Designing a minibinder against a Pyrococcus GIY-YIG domain

This site poses a problem of mixed chemistry. It combines a β-strand, whose backbone can accept and donate hydrogen bonds, with helices that expose greasy side chains among charged ones. A binder has to cover the nonpolar surface while compensating any polar group it cuts off from water.

The target is a GIY-YIG domain-containing protein from Pyrococcus, possibly just one domain of it, and the binder has 64 residues. None of these binders has been made or assayed, so all structures and binding effects are predictions.

Target sequence: MRGAYILLLYLPRNSIIKTKGKVFRLKKGYYAYVGSGMNSLEGRVLRHLRKDKKLHWHIDYLTLIATPLKAYLVPSPVRIEEELSKSLNMVGKVVKGFGSSDLSVPGNLFFFDKDPSEKIEEIVWAFLSRKPKSDDLRQDTS

Starting binder: MPVKIDVKKGVSEKEKKKAEKLLREYYKKLIKKYGKDARPKHINFFDKEGFEEFVKKLEEDLKE

Here is the predicted structure of the unmutated complex.
Amino acid sequence: MRGAYILLLYLPRNSIIKTKGKVFRLKKGYYAYVGSGMNSLEGRVLRHLRKDKKLHWHIDYLTLIATPLKAYLVPSPVRIEEELSKSLNMVGKVVKGFGSSDLSVPGNLFFFDKDPSEKIEEIVWAFLSRKPKSDDLRQDTS
Amino acid sequence: MPVKIDVKKGVSEKEKKKAEKLLREYYKKLIKKYGKDARPKHINFFDKEGFEEFVKKLEEDLKE
Repeated sequence: MRGAYILLLYLPRNSIIKTKGKVFRLKKGYYAYVGSGMNSLEGRVLRHLRKDKKLHWHIDYLTLIATPLKAYLVPSPVRIEEELSKSLNMVGKVVKGFGSSDLSVPGNLFFFDKDPSEKIEEIVWAFLSRKPKSDDLRQDTS
Repeated sequence: MPVKIDVKKGVSEKEKKKAEKLLREYYKKLIKKYGKDARPKHINFFDKEGFEEFVKKLEEDLKE
């Protein structure tokens, strides 16, 4: 199944994540991550359940020190990760440079002081209530 | 370990409870193989198609 997911995590203490190319200084609190599974959305989410994994993505580093709370699976025949990230940025504070730097968004990880579950659900439901348009489908999704 | 599956529409409480049982078994398999987990306890779907594909993937992985 293709689509996007939102992974909600809780970081129990202020932390520093050192990836191969970037350093992120993260506050204690809630984090929502927008990811994609273009070949297997369900397999990608199940990968987050594992602790023994190679550190490929920035999110892999975060899942080692934060507690995953919820996963929201958003099936879509078209790429929606950028649009979901834009919507989350309206209600959460983006961690700049987290995730892909090739997108038209500043990052795929969003900080919240309080549990953002209701906000996330409202955003995803509102998004699913709209039909995708050709203008919403970006040709530069690679 | 307590787990929860929510589906916005198209899935009965009976189907959700069955899937939660499968997810608990999957977590037990992971714990046995990899040690203590820190995994999502709450998986949310917005339609039946996404739920069914996830359940199918769980069933496939549990057969191993």

In the starting model, the binder's second strand pairs with the target's Leu69, Ala71 and Leu73, while its helices lie against the target's Leu46 and Leu49. Each variant mutates the binder and is compared with the baseline, the best design so far.

K8E+Y27L+R39T is predicted to weaken binding. In the baseline, loop residue Lys8 rests on the target's Trp125, Tyr27 of the first helix touches the target's Leu49, and Arg39, in a loop, hydrogen-bonds to that leucine's backbone. The variant cannot be placed reliably, so shorter side chains falling short of Leu49 is only a possible explanation.

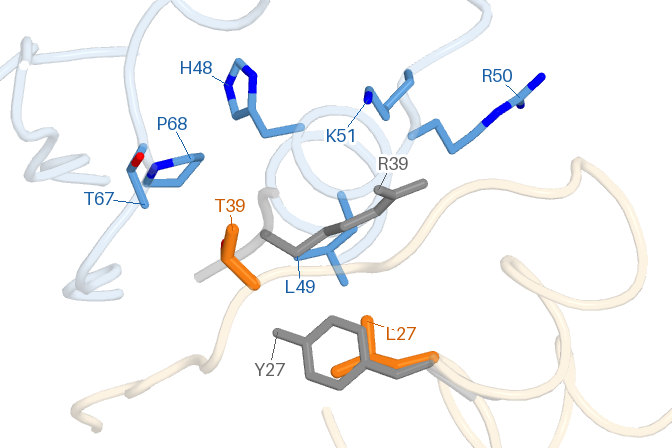
R39T and Y27L, with the variant laid onto the earlier pose near target Leu49 and Arg50; old side chains are gray, new ones orange and target residues blue. The close-ups each come from a single predicted structure, whose polar contacts are dashed; only those that persist from model to model count as bonds in the text.

Y27M+F54K is computed to be unfavorable, again without a dependable pose. The binder gives up the Tyr27 ring and also Phe54, which covers the target's Glu42 and Leu46 from the second helix. Lysine might pair with the glutamate, but is probably poor cover for the leucine.

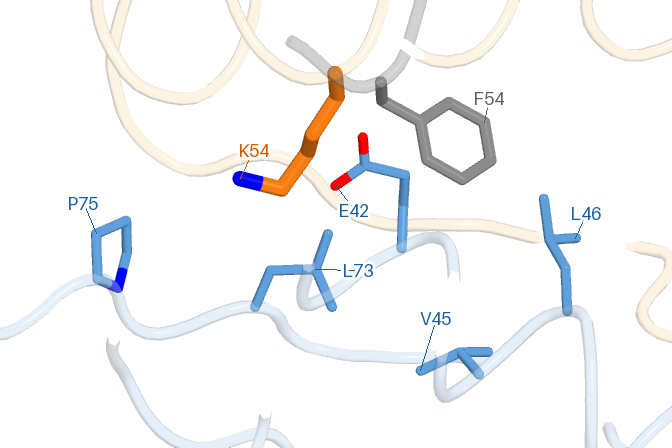
F54K beside target Glu42, Val45 and Leu46.

F45K+L58F gives a predicted loss, and its binding mode is uncertain. The binder's strand residue Phe45 had lain against the target's Leu73, while Leu58 in the second helix only grazed the target's Leu46. A charge facing Leu73 is a plausible cost, though the bulkier ring at 58 could contribute.

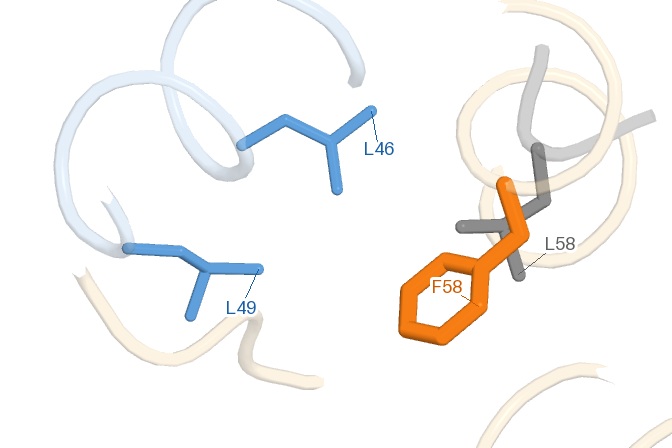
L58F, laid onto the earlier pose, near target Leu46 and Leu49.

R39Y+K57L leaves predicted binding about the same, and is not kept. The binder's Tyr39 still touches the target's Leu49 but lacks arginine's hydrogen bond. In the second helix, Leu57 gives up lysine's contacts with the target's Glu42 and Leu46. Those interactions appear dispensable, unless the mutations offset each other.

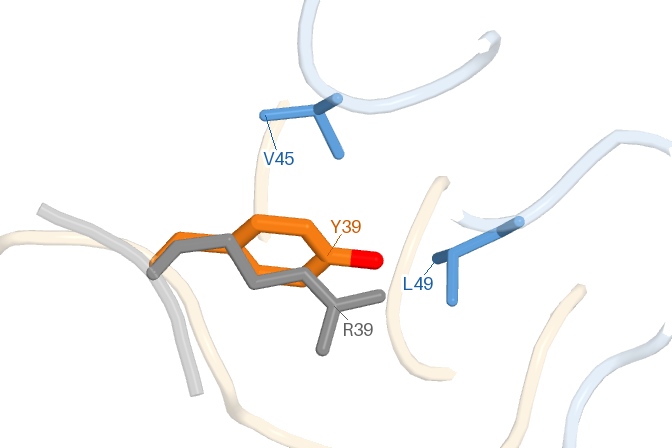
R39Y near target Val45 and Leu49, with the old binder laid onto the new pose.

F46M+G50D+L58R is disfavored by the calculation, which finds no trustworthy pose. The binder's loop residue Phe46 had nestled among the target's Tyr72, Val124, Trp125 and Leu128, a patch that flexible methionine may fill less well. The other mutations add charges to the second helix, where it only brushed the target.

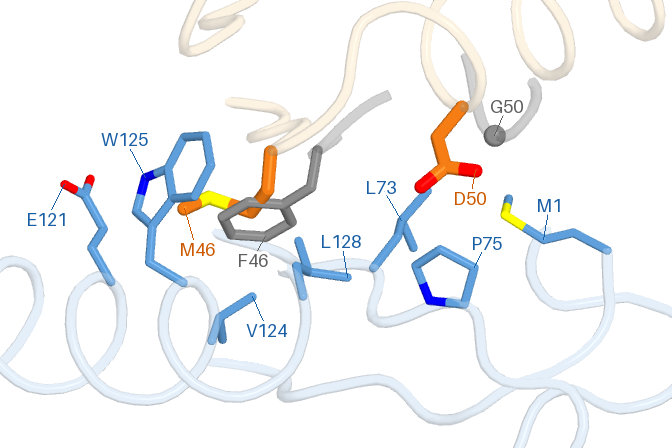
F46M and G50D, with target Met1, Val124, Trp125 and Leu128.

Y34L+K36R+A38M is predicted to bind more weakly. Leucine cannot make the hydrogen bond that the binder's Tyr34, in the first helix, formed with the target's Arg50. The loop positions 36 and 38, near the target's Lys51 and Pro68, both grow. With no reliable pose, the cause stays open.

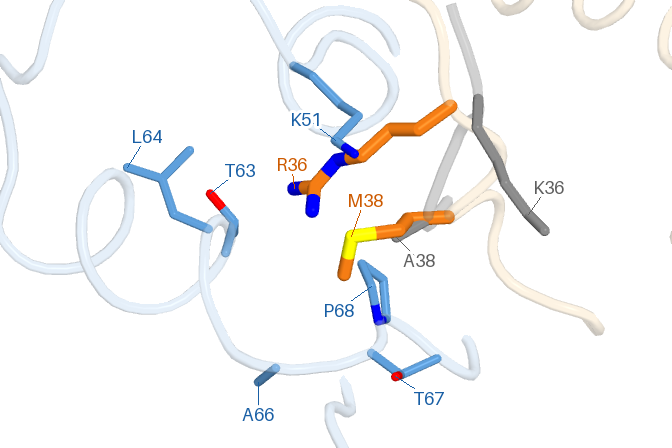
A38M and K36R, laid onto the earlier pose, near target Lys51, Thr63 and Pro68.

P40N+K41R is also a predicted loss with an unresolved pose. The binder's Pro40, in the loop before the pairing strand, sat against the target's Leu49, Pro68 and Lys70. Lys41 bonded to the target's Leu69 through its backbone, which arginine could also do, so suspicion falls on placing a polar amide in largely nonpolar surroundings.

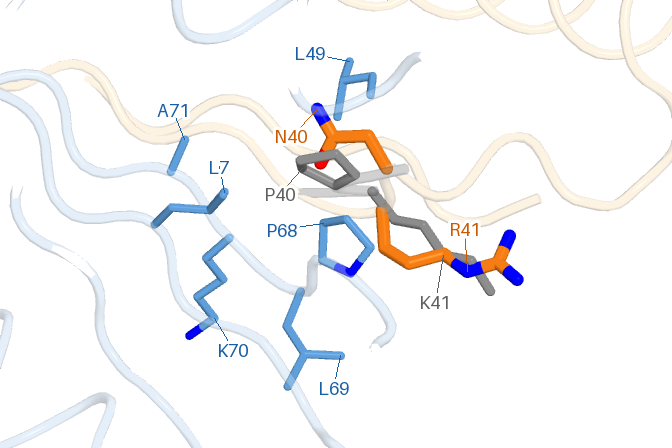
P40N and K41R near target Leu49, Pro68 and Leu69.

A38N+N44I is predicted to strengthen binding greatly and becomes the baseline. Where alanine hardly reached the target, the binder's Asn38 hydrogen-bonds to the backbone of the target's Thr63. Ile44 keeps the strand's backbone bonds to the target's Ala71 and Leu73, and now lies against Lys70 as well as Tyr72. Branched isoleucine suits a β-strand and can cover the hydrocarbon stem of a lysine, but either mutation could be driving the gain.

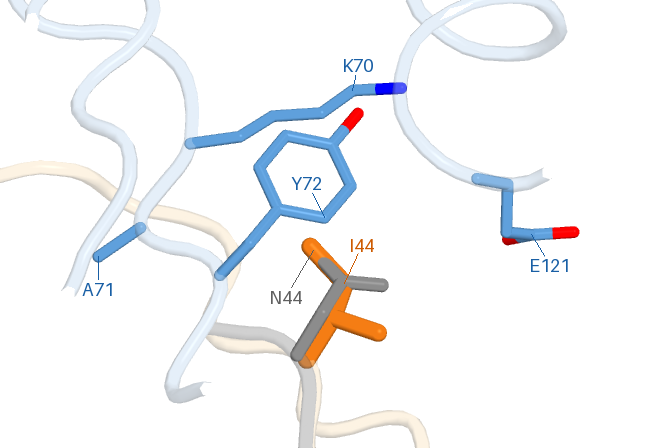
N44I beside target Lys70, Ala71 and Tyr72.

I43V+F46Y+D47N is computed to be unfavorable. The binder's Tyr46 keeps phenylalanine's contacts and adds a hydrogen bond to the target's Glu121, while neighboring Asn47 touches the target's Pro75 as aspartate did. On the strand, Val43 loses most of isoleucine's contact with the target's Leu73, which may outweigh the new bond.

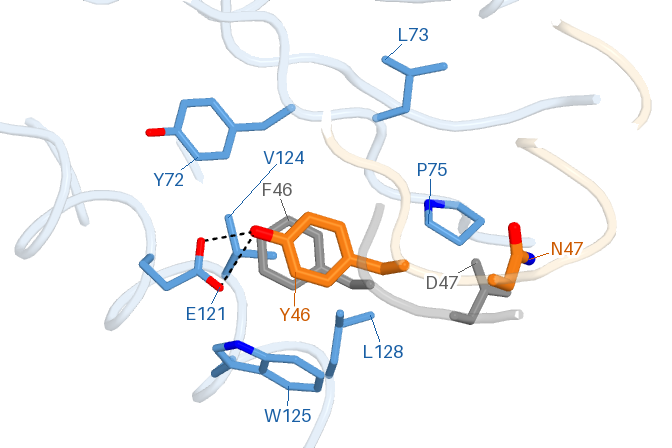
F46Y and D47N near target Pro75, Glu121 and Trp125.

K8Y+Y26I+F46K brings a large predicted loss, with no credible pose. It removes the salt bridge that the binder's Lys8 now makes with the target's Glu121, along with the first helix's Tyr26 ring on the target's Leu46. It also offers a charge to the hydrophobic patch around the target's Trp125, probably a costly exchange for Phe46.

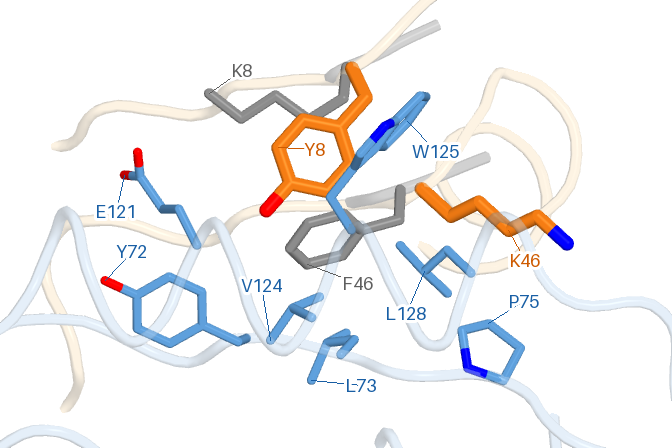
F46K and K8Y near target Tyr72, Glu121 and Trp125.

D37A+P40F+E53D is favored by the calculation and is carried forward. The binder's Phe40 reaches beyond proline's footprint to the target's Leu9, His48, Leu49 and Leu69, filling a mostly nonpolar pocket between helix and sheet. Nearby, the binder's Asn38 trades Thr63 for the backbone of the target's His48. Ala37 makes only glancing contact, and Asp53 touches the target's Met1 but sits near the like charge of its Glu42. The ring is the likeliest source of the gain, though it is not tested alone.

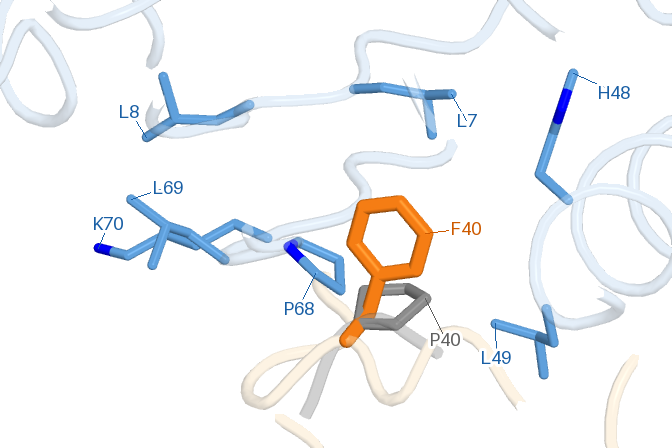
P40F among target Leu7, His48, Leu49 and Pro68.

K36E+H42K+F46Y is computed to be roughly neutral, so the baseline stands. The binder's Glu36 touches the target's Lys51 as lysine did, without forming a salt bridge. Lys42 preserves the strand pairing but drops histidine's contact with the target's Lys70. Tyr46 again bonds to the target's Glu121 with no net gain, perhaps because water already satisfies that glutamate.

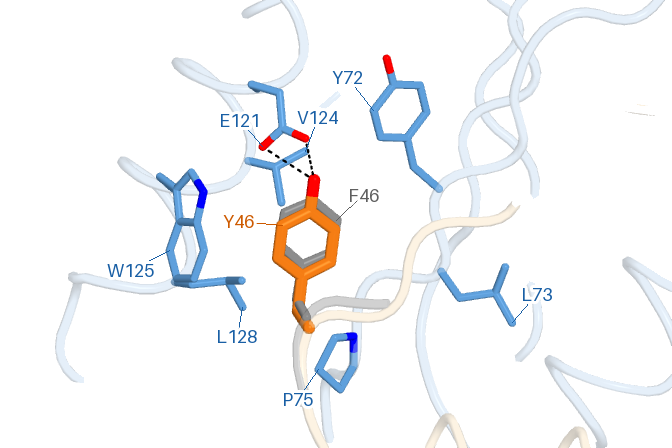
F46Y with target Tyr72, Glu121 and Trp125.

Y26H+F45A is predicted to bind far more weakly, and no convincing pose emerges. The binder's Tyr26 had covered the target's Leu46 and Leu49, and Phe45 its Leu73. A smaller, more polar ring and a lone methyl group would probably leave those leucines poorly covered.

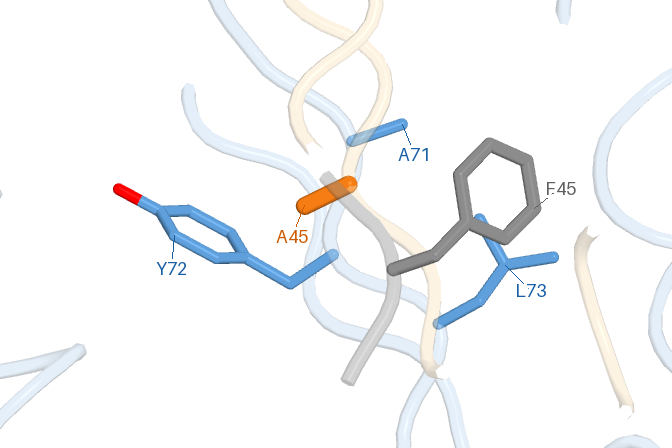
F45A, laid onto the earlier pose, near target Ala71, Tyr72 and Leu73.

N38F+F40Q is strongly disfavored by the calculation. The binder's Asn38 had hydrogen-bonded to the backbone of the target's His48, Leu49 and Arg50, whereas Phe38 merely leans on Leu49 and Pro68. Gln40 retains the target's Lys70 and Ala71 but loses the pocket's leucines. The swap seems to put each kind of chemistry where the other is needed.

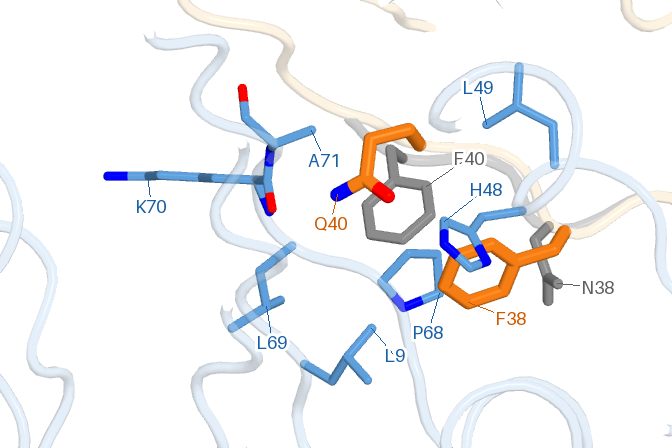
N38F and F40Q near target Leu9, His48, Leu49 and Pro68.

I44Y+D53Y is predicted to weaken binding sharply. The binder's Tyr44 keeps the strand bonds but leaves the target's Lys70 for Glu121, and the binder's Lys8 loses its salt bridge to that glutamate, suggesting crowding. Tyr53 removes a like-charge pairing with the target's Glu42, but any benefit is hidden by the overall loss.

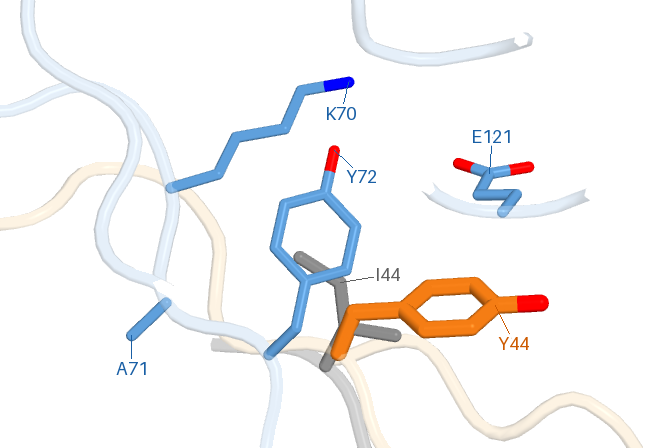
I44Y beside target Lys70, Tyr72 and Glu121.

F40H+F45W+F46Y is computed to be highly unfavorable. The binder's Trp45 extends from the target's Leu73 to Leu41, Glu42 and Pro75, and Tyr46 stays in its patch. His40, however, holds only the target's Leu49 and Pro68. An underfilled pocket could explain the loss, as could strain from the bulky tryptophan.

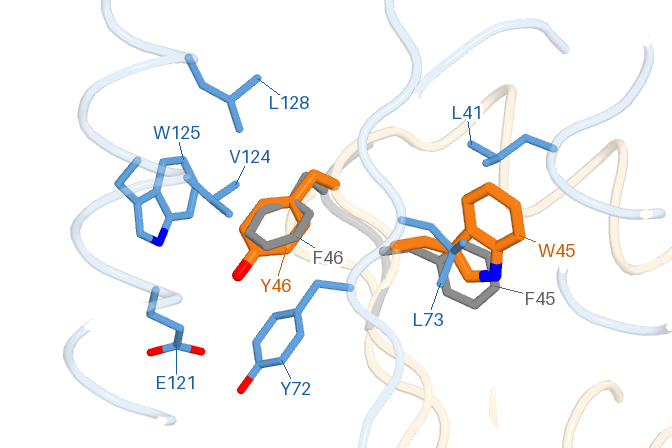
F46Y and F45W near target Leu41, Leu73 and Trp125.

Y26W+F40Y is a predicted loss. The binder's Trp26 touches the same target leucines as tyrosine did. Tyr40 hydrogen-bonds to the backbone of the target's Val45 but slips away from Leu9 and Leu69, while the binder's Asn38 loses its bonds to the target's His48 and Arg50 and returns to Thr63. Accommodating the hydroxyl may shift the whole loop.

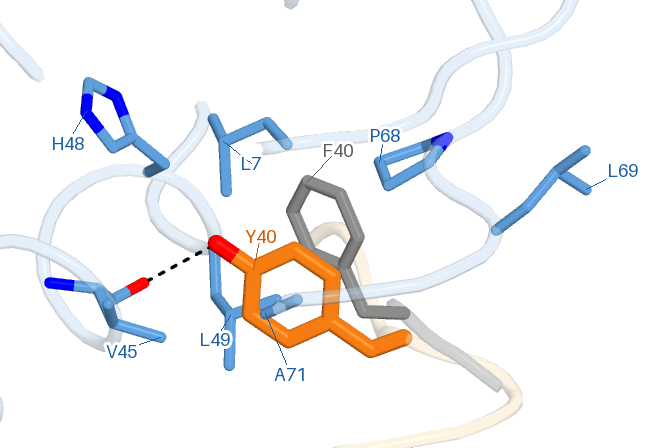
F40Y among target Leu7, Val45 and Leu49.

Y34H+H42K+D47N is predicted to bind more tightly and becomes the baseline. The binder's His34 gives up tyrosine's contact with the target's Asp52 and just brushes Arg50. Lys42 keeps the strand bonds but not the contact with the target's Lys70, Asn47 stays on the target's Pro75, and the binder's Lys41 gains contact with the target's Leu69. These contacts do not explain the gain well, and H42K and D47N have each appeared in a variant that brought no improvement.

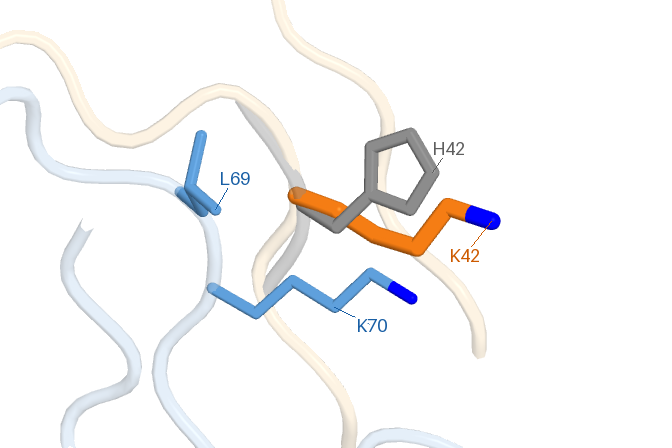
H42K beside target Leu69 and Lys70.

Y27F+N38F+F45N is computed to be very unfavorable, with no reliable pose. The binder's Tyr27, next to the target's Leu49, loses only its hydroxyl. The likelier costs are removing the Asn38 amide from the target's backbone and presenting a polar asparagine to the target's Leu73.

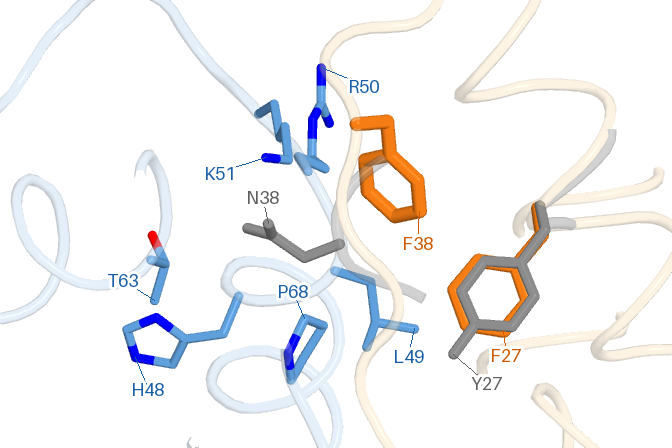
N38F and Y27F, laid onto the earlier pose, near target His48, Leu49 and Arg50.

The best design overall carries Y34H+D37A+A38N+P40F+H42K+N44I+D47N+E53D. It is predicted to bind far more tightly than the start, with a confidently modelled interface.

Final binder: MPVKIDVKKGVSEKEKKKAEKLLREYYKKLIKKHGKANRFKKIIFFNKEGFEDFVKKLEEDLKE

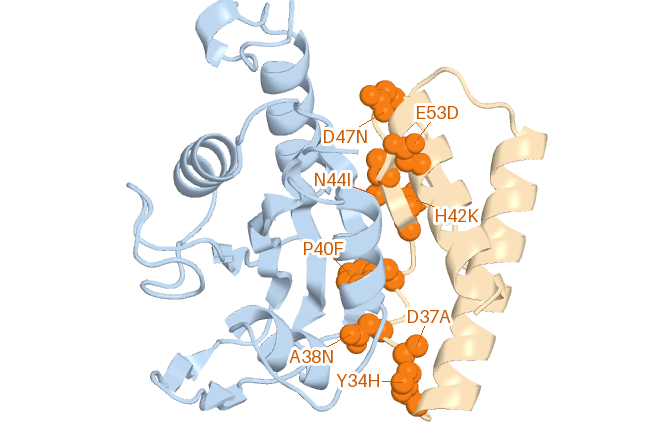
The final complex, with the target pale blue, the binder pale orange and side chains that differ from the start as orange spheres.

The predictions favor a binder that pairs its backbone with the target's Leu69, Ala71 and Leu73 and surrounds that strand with well-fitted hydrophobic side chains. That means phenylalanine at binder position 40 for the pocket by the target's Leu7, Leu9 and Leu49, isoleucine at 44 over the target's Lys70 and Tyr72, Ile43 and Phe45 by the target's Leu73, and an aromatic ring at 46 against the target's Trp125. The binder's Tyr26, Tyr27 and Phe54 cover the target's Leu46 and Leu49. The favored polar groups have specific partners: the binder's Asn38 meets the target backbone around His48, and its Lys8 meets the target's Glu121.

The calculations disfavor variants with polar groups at binder position 40, small or polar residues at 45, lysine at 46 or 54, or bulky rings at 38 and 44, and an added hydrogen bond does not guarantee a predicted gain. Because every variant combines mutations, these preferences are inferences, firmest where several substitutions at one position point the same way.